# Side-chain replacements in a minibinder against a bacterial Bro-N domain-containing protein

The target is a bacterial Bro-N domain-containing protein.

Target sequence: MTQQNAIKIFEEKKVRTVWDSETEEWYFSIVDVIAVLTDSDNPRRYWSDLKRKLSKEGSQLYAKIVQLKMPSGDGKYYKTDVATTEQLFRLIQSFLSL

Starting binder sequence: SNDFFFFFFQNGGPDAAYSALFIEKLAEMIKKLKKKKKKASAAALKRARKAIKKLYKGYKAAKKEAGDDVKKGKKLMQEYYDEIEQDLA

A model of the two together, with the target as the first chain:
């Protein structure tokens, strides 16, 4: 697996991204996107709760979520739940709250 | 300038740039929807989901039409966003 990492800042929040040459898809850290899109003060818990809900519902979206190693604040790479743009669109449809 | 669209283009090509632009416009749309009503009625939520689906379709259309012409793609995405926003009013 060949990866190219980048970080984009949305409204002072970092969104980790990675290019996966095997799937030829650009992936985004789901927790980072949730931090940008929601008012949650704990995006990791928000994502954990959503994962549990999707798993209980037998969601095909949950079954397709992959993990890729991404850099964290300490510079080390950790398995991180990631999503393509299409998967993000579908995730957002499932958790949108106004 | 903090043009995140060109940053992703340089680091991941057109596909990354369009994806970043979709997320940027989506964040902008959600922020505006929350400011407008603050109350998630079933009807308001249905309209919001429809608007987000239109934005996603716009992202795919802009990417298909503009391809590597990222300035054109960004303009198309803004036009789609503006049209969707107007319908939400």
């Amino acid at each position: 697996m060949t990866q190219q990492n980048a970080i984009k800042i949305f409204e002072e929040k970092k969104v980790r991204t990675v290019w996966d040459s095997e799937t030829e898809e650009w992936y985004f850290s789901i927790v980072d996107v949730i931090a940008v899109l929601t008012d949650s003060d704990n995006p990791r818990r928000y994502w954990s709760d959503l994962k549990r809900k999707l798993s209980k519902e037998g969601s095909q979206l949950y079954a397709k979520i992959v993990q890729l190693k991404m850099p964290s604040g300490d510079g080390k790479y950790y398995k991180t739940d990631v999503a393509t743009t299409e998967q993000l669109f579908r995730l957002i449809q499932s958790f949108l709250s106004l | 300038s903090n043009d995140f669209f060109f940053f992703f283009f340089q680091n991941g090509g057109p596909d990354a740039a369009y994806s970043a632009l979709f997320i940027e416009k989506l964040a902008e749309m959600i922020k505006k929807l929350k400011k407008k009503k603050k109350k998630a009625s079933a009807a308001a939520l249905k309209r919001a989901r429809k608007a987000i689906k239109k934005l996603y379709k716009g992202y795919k259309a802009a990417k298909k039409e503009a391809g590597d012409d990222v300035k054109k793609g960004k303009k198309l995405m803004q036009e789609y966003y503006d049209e969707i926003e107007q319908d939400l009013a």

All structures and binding effects described here are computed predictions, and none is an experimental measurement.

## 1. D3F, A20L and E24F

With D3F, A20L and E24F, the modelled interaction gets stronger than that of the starting design. In binder helix 1, Ala20 only grazes target Phe28, whereas Leu20 rests against target Lys8 and Phe28. Phe24 trades the glutamate's salt bridge to target Lys8 for packing against Lys8, Phe10 and Val15. Loop position 3 has no lasting contact in either form. Better coverage of nonpolar surface probably explains the gain, and this mutant becomes the best design so far.

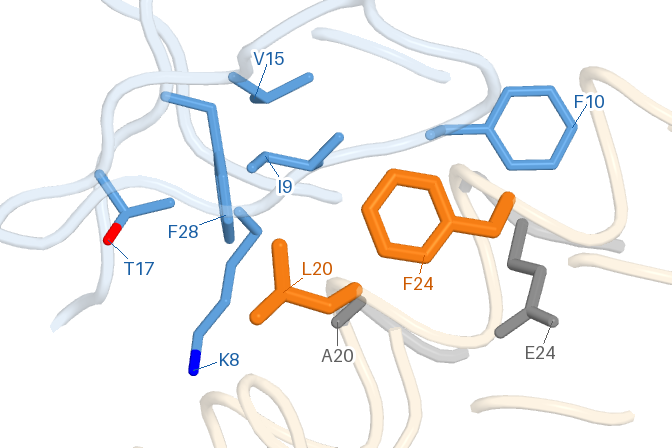
E24F and A20L, with old side chains gray, new ones orange, and target residues including Lys8, Phe10, Val15 and Phe28 blue. Each close-up shows one of several predicted models, with close polar atoms joined by dashes; the text counts only contacts that most of the models share.

## 2. F24Y, K53E and Y59K

Combining F24Y, K53E and Y59K is predicted to be very harmful. Binder Tyr24 keeps target Phe10 and Val15 but leaves Lys8, reaching Ile9 and Val36 and hydrogen-bonding to the Lys13 backbone. In helix 2, Glu53 still meets target Phe89, while Lys59 loses most of the tyrosine's contact with target Thr85. The binder shifts, and the new hydrogen bond apparently cannot offset the disturbed packing. The mutant is discarded.

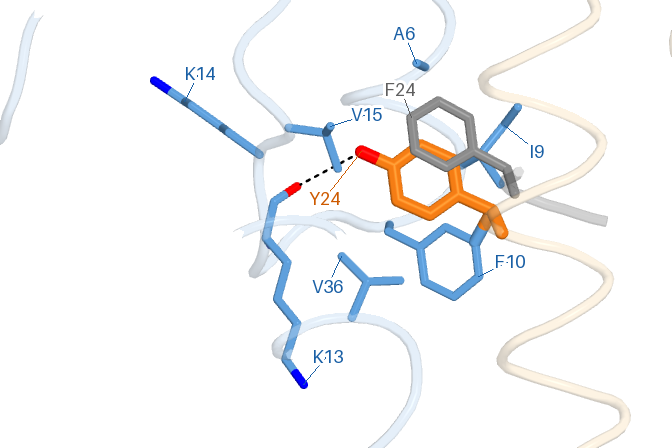
F24Y among target residues including Ile9, Phe10, Lys13, Val15 and Val36.

## 3. F24L and A40P

F24L and A40P weaken the modelled interaction and are not retained. Binder Leu24 reaches target Phe10 but gives up Lys8 and Val15, suggesting that leucine cannot span the patch as an aromatic ring does. In a binder loop, Pro40 loses the alanine's contact with target Leu98, as does binder Leu45.

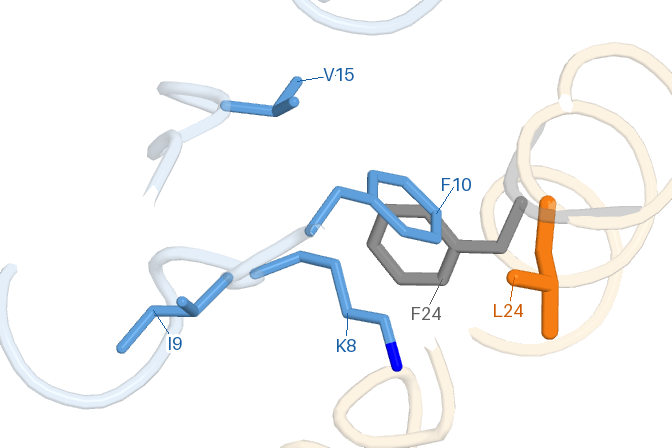
F24L beside target Lys8, Ile9, Phe10 and Val15.

## 4. S19Q, I30V and R49Q

The modelled interaction gets much weaker with S19Q, I30V and R49Q. In helix 1, Gln19 preserves the serine's hydrogen bond to target Thr85 and adds contact with target Trp26, but the shorter Val30 loses target Leu96. In helix 2, Gln49 lacks the packing and hydrogen bonds that Arg49 makes with target Gln93. These losses plausibly dominate, and the best design so far stands.

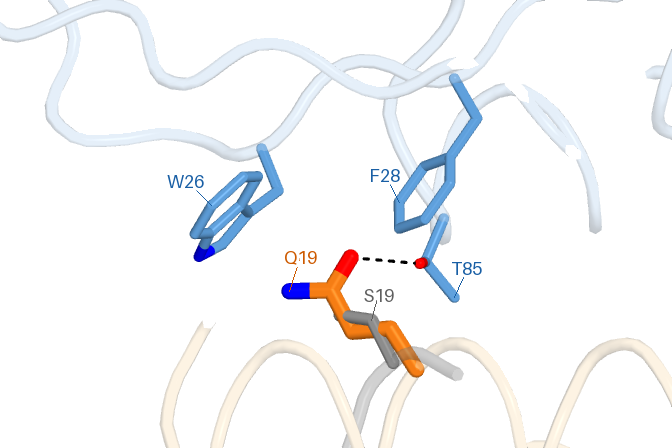
S19Q with target Trp26, Phe28 and Thr85.

## 5. S19H and F24V

The mutant carrying S19H and F24V has a much weaker modelled interaction and is dropped. Binder His19 keeps the hydrogen bond to target Thr85 and also reaches Trp26. Binder Val24, however, loses the phenylalanine's hold on target Lys8, Phe10 and Val15. Valine is short and poorly suited to helices, which may explain the decline, although a cost from histidine cannot be excluded.

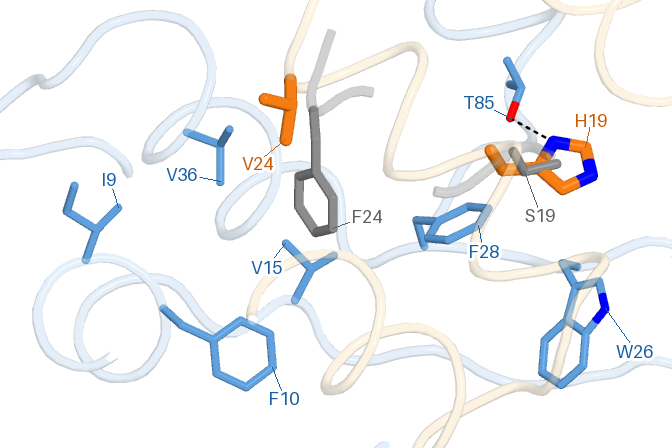
S19H and F24V with target residues including Phe10, Val15, Trp26, Phe28 and Thr85.

## 6. L20A and Y59M

Together, L20A and Y59M are predicted to do substantial harm. Returning binder position 20 to alanine removes its packing against target Lys8 and Phe28, while Met59 only brushes target Thr85, where the tyrosine ring sits. The binder changes position, perhaps because both helices lose support at once. Neither replacement is kept.

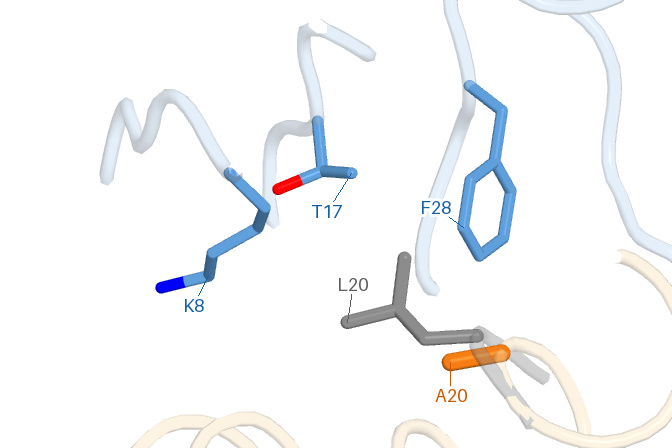
L20A near target Lys8, Thr17 and Phe28.

## 7. F5Y, Y56M and Y59M

F5Y, Y56M and Y59M make the modelled interaction much weaker and are set aside. In helix 2, Tyr56 lies across target Thr85, Glu86 and Phe89; Met56 retains only Phe89, and Met59 scarcely reaches Thr85. Binder loop position 5 loses a marginal contact with target Lys8. Flexible methionines seem to be poor substitutes for the broad rings on this helix.

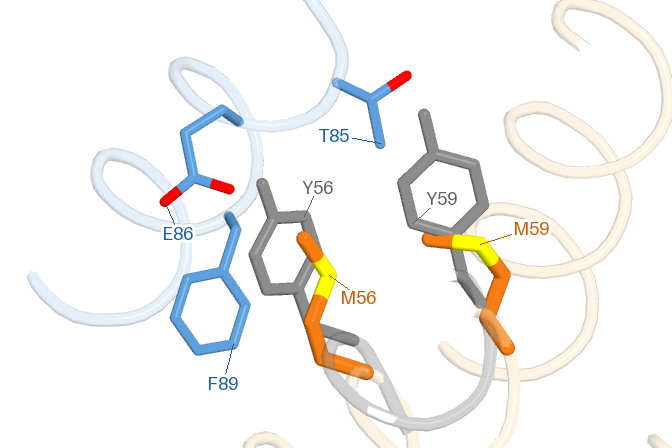
Y56M and Y59M facing target Thr85, Glu86 and Phe89.

## 8. L33H, I52M and K53E

The combination of L33H, I52M and K53E is predicted to be harmful. Ile52 in helix 2 nestles against target Phe89 and Leu96, whereas Met52 only skims Phe89 and Gln93. Binder Glu53 exchanges packing against target Phe89 for a hydrogen bond to Gln93, and binder His33 loses a faint contact with target Leu98. The binder moves, and the polar gains seem not to repay the lost hydrophobic contact. The mutant is rejected.

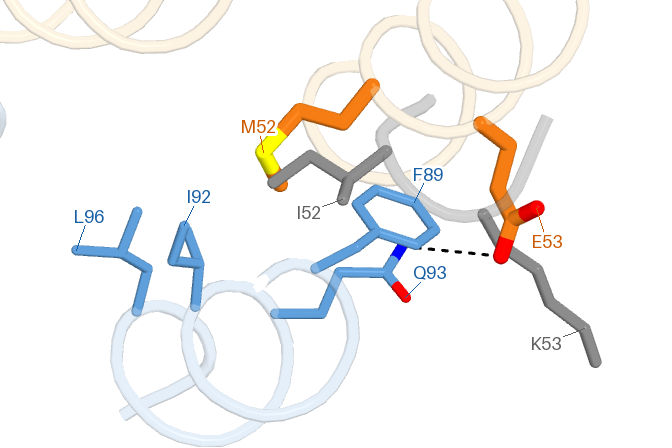
I52M and K53E with target Phe89, Ile92, Gln93 and Leu96.

## 9. F8K and D15N

With F8K and D15N, the modelled interaction gets weaker, so neither is adopted. Phe8, in the binder's strand, contacts target Ala6, Lys8 and Trp26; the lysine replacing it makes only a backbone hydrogen bond to target Lys8. Binder position 15 stays at the fringe of target Trp26, leaving lost aromatic packing as the likelier cause.

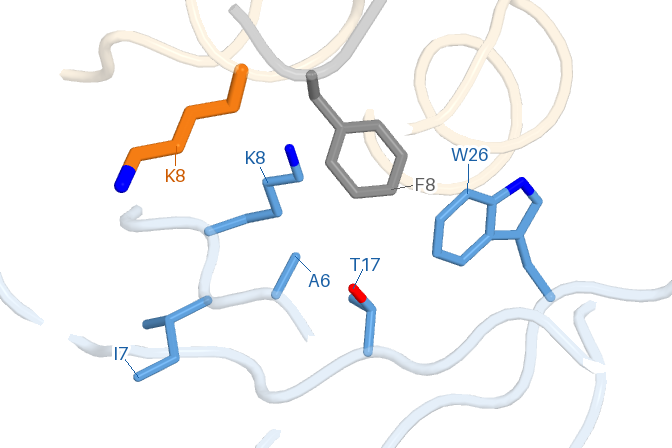
F8K with target residues including Ala6, Lys8 and Trp26.

## 10. F4L and F5M

F4L and F5M are predicted to be harmless, though without benefit. The binder's loop phenylalanines make only glancing contact around target Lys8 and Ile9. Leu4 still brushes Ile9 on the target, and Met5 has no persistent partner, so there appears to be little to lose here. The best design so far is unchanged.

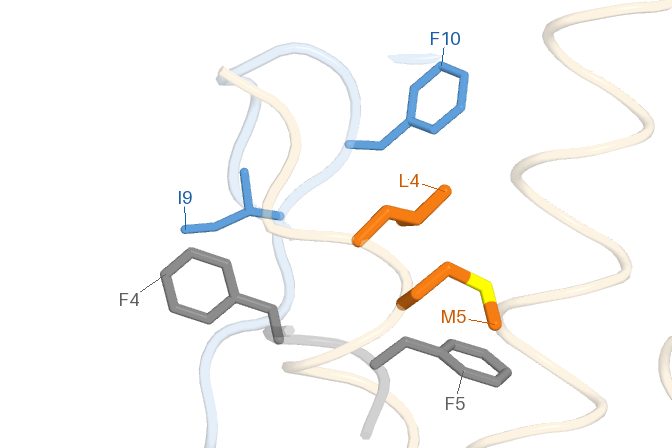
F4L and F5M near target Ile9 and Phe10, with the old binder superimposed on the new pose.

## 11. S19A, L20A and Y56F

A much weaker modelled interaction follows S19A, L20A and Y56F. Binder Ala19 still touches target Phe28 but has no hydroxyl to bond with Thr85, and binder Ala20 again loses target Lys8 and Phe28. Phe56 preserves the tyrosine's contacts with target Thr85, Glu86 and Phe89. The contacts thus point toward the helix 1 replacements without separating their effects. The mutant is discarded.

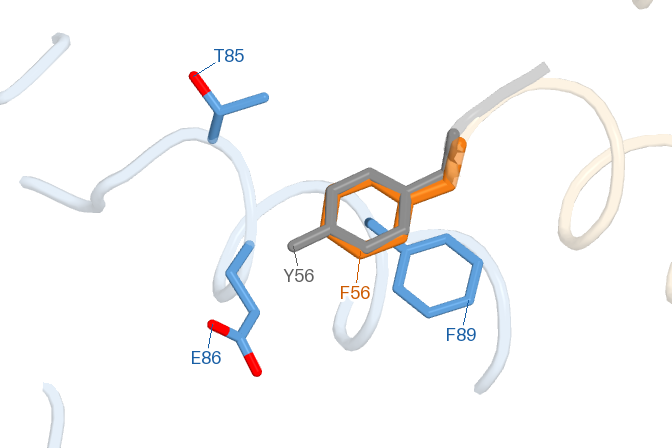
Y56F against target Thr85, Glu86 and Phe89.

## 12. L20W and K53Y

Introducing L20W and K53Y is predicted to be harmful, and both are dropped. Binder Trp20 keeps target Lys8 and Phe28 and extends to Val15 and Thr17, while binder Tyr53 stays on target Phe89. Elsewhere, binder Ser19, Ile23 and Ile30 lose packing against target Thr85, Val33 and Leu96, respectively. The bulky indole may gain local contact at the expense of the fit along helix 1.

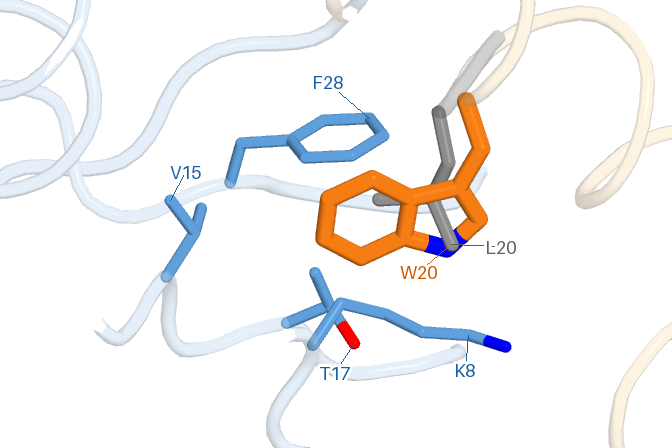
L20W with target Lys8, Val15, Thr17 and Phe28.

## 13. F24L and Y59F

F24L paired with Y59F weakens the modelled interaction. Binder Leu24 again holds target Phe10 while losing Lys8 and Val15, whereas binder Phe59 maintains the ring contact with target Thr85. The resemblance to mutant 3 suggests that leucine at position 24 carries a cost, although it is not tested alone. The best design so far stays in place.

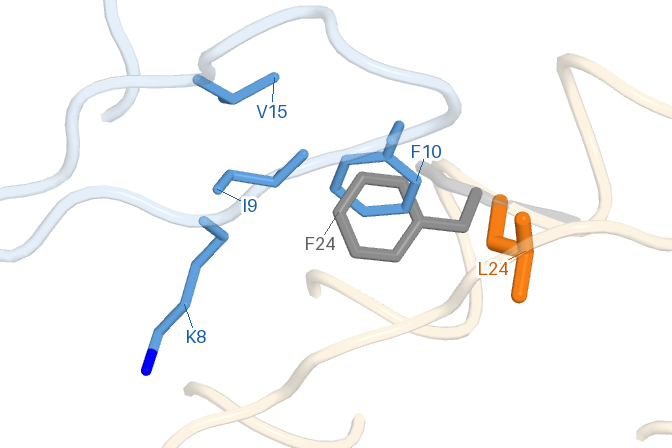
F24L next to target Lys8, Ile9, Phe10 and Val15.

## 14. N11P and L26V

Together, N11P and L26V are predicted to be helpful. Binder loop position 11 only grazes target Gln4 in either form, and Val26 in helix 1 meets target Leu37 and Ile92 as leucine does. The gains lie elsewhere: binder Leu33 and Lys34 settle against target Leu98, and binder Ile52 against target Ile92. The smaller valine may allow closer seating, or proline may stiffen the loop. This mutant becomes the best design so far.

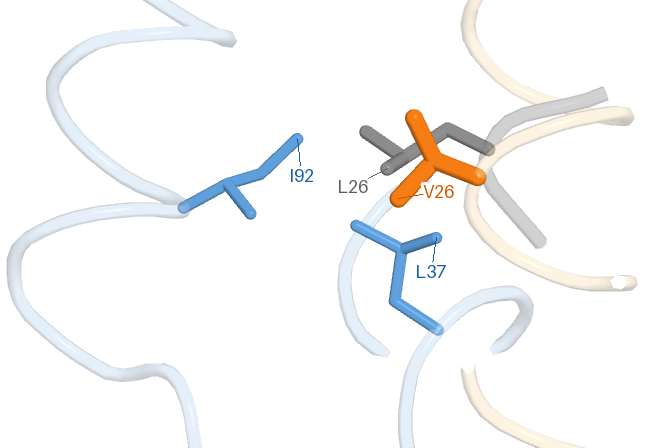
L26V beside target Leu37 and Ile92.

## 15. L20A, L33M and Y56M

L20A, L33M and Y56M leave the modelled interaction much weaker than in mutant 14. Binder Leu20 now covers target Lys8, Val15, Thr17 and Phe28, whereas Ala20 meets only target Ile7. Binder Met33 loses target Leu98, and the binder shifts. Met56 here keeps target Thr85, Glu86 and Phe89, so the losses along helix 1 offer the clearer explanation. None of the replacements is retained.

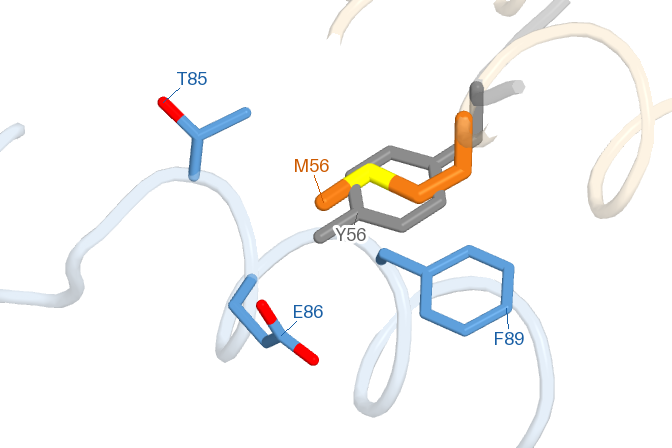
Y56M with target Thr85, Glu86 and Phe89.

## 16. M29L and I52V

The modelled interaction is essentially unchanged by M29L and I52V, which are not carried forward. Position 29 in helix 1 has no stable target contact with either residue. Binder Val52 keeps target Phe89 and Ile92 but loses Leu96. As the binder repositions, new contacts, including a hydrogen bond from its Arg49 to the target Leu96 backbone, may balance the losses around target Leu96 and Leu98.

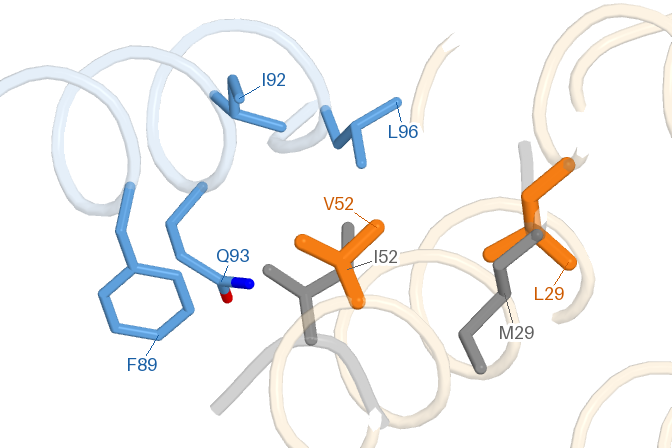
I52V and M29L with target Phe89, Ile92, Gln93 and Leu96.

## 17. F6L and G12N

F6L and G12N are predicted to be harmful and are left out. Both lie in binder loops: Leu6 loses a faint contact with target Ile7, and position 12 has no lasting partner before or after. Binder Leu33 also parts from target Leu98, but the local contacts do not readily explain the result.

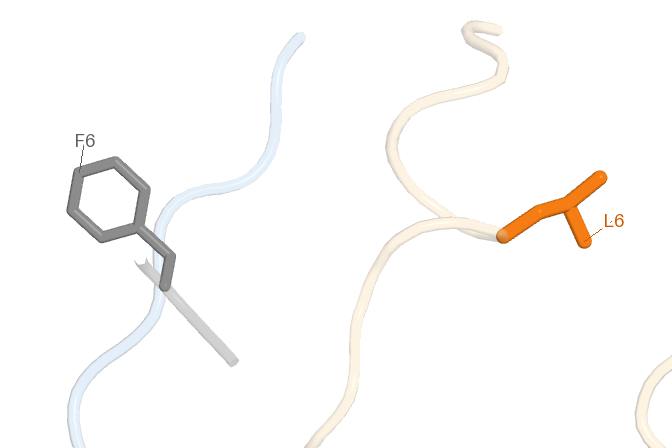
F6L, with the old binder superimposed on the new pose and no target residue near enough to draw.

## 18. F6L, F8W and A27F

With F6L, F8W and A27F, the modelled interaction gets much weaker. Binder Leu6 and Trp8 make no sustained target contact, nor by this stage does Phe8. In helix 1, Ala27 fits against target Phe10 and Val36, and Phe27 adds target Val33 and Leu37. Yet the binder shifts, and its Leu20, Ile30 and Leu33 lose target Val15, Leu96 and Leu98, respectively. The ring may wedge the helix out of place, and the mutant is discarded.

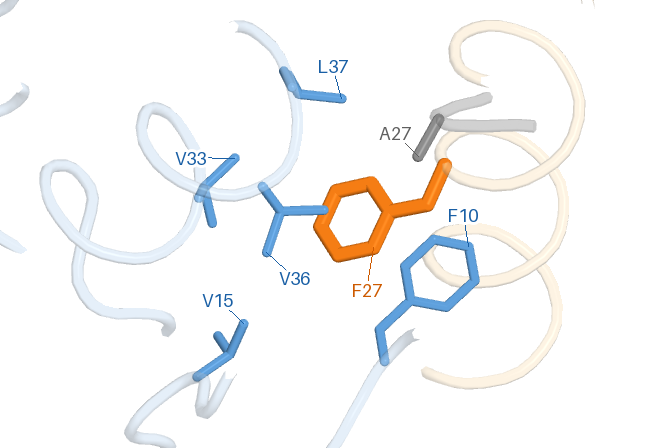
A27F among target Phe10, Val15, Val33, Val36 and Leu37.

## Final design and the target's preferences

The best design overall is mutant 14, carrying D3F, N11P, A20L, E24F and L26V. Its modelled interaction is much stronger than that of the starting design, and its interface is predicted with confidence.

Final binder sequence: SNFFFFFFFQPGGPDAAYSLLFIFKVAEMIKKLKKKKKKASAAALKRARKAIKKLYKGYKAAKKEAGDDVKKGKKLMQEYYDEIEQDLA

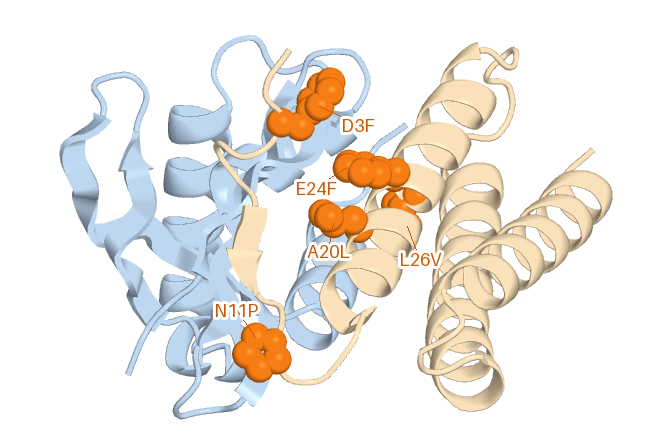
The final complex, with the target pale blue, the binder pale orange and side chains that differ from the start as orange spheres.

The predictions favor two helices with closely fitted, largely hydrophobic faces, although preferences at single positions are inferred from grouped replacements. On binder helix 1, they favor leucine at 20 over the target's strands, phenylalanine at 24 against target Phe10, and compact residues at 26 and 27. Binder Phe22, Ile23, Ile30 and Leu33 extend this face. Around it, binder Ser19 hydrogen-bonds to target Thr85, and binder Lys31 and Lys34 form salt bridges with target Glu11 and Asp39.

On binder helix 2, the favored residues are arginine at 49 for target Gln93, isoleucine or valine at 52 and lysine at 53 for target Phe89, and aromatic rings at 56 and 59 near target Thr85. The predictions disfavor alanine at 20, smaller aliphatic residues at 24, flexible substitutes for the helix 2 rings, and bulky rings at 20 or 27 that add local contact while the rest of the helix loses it.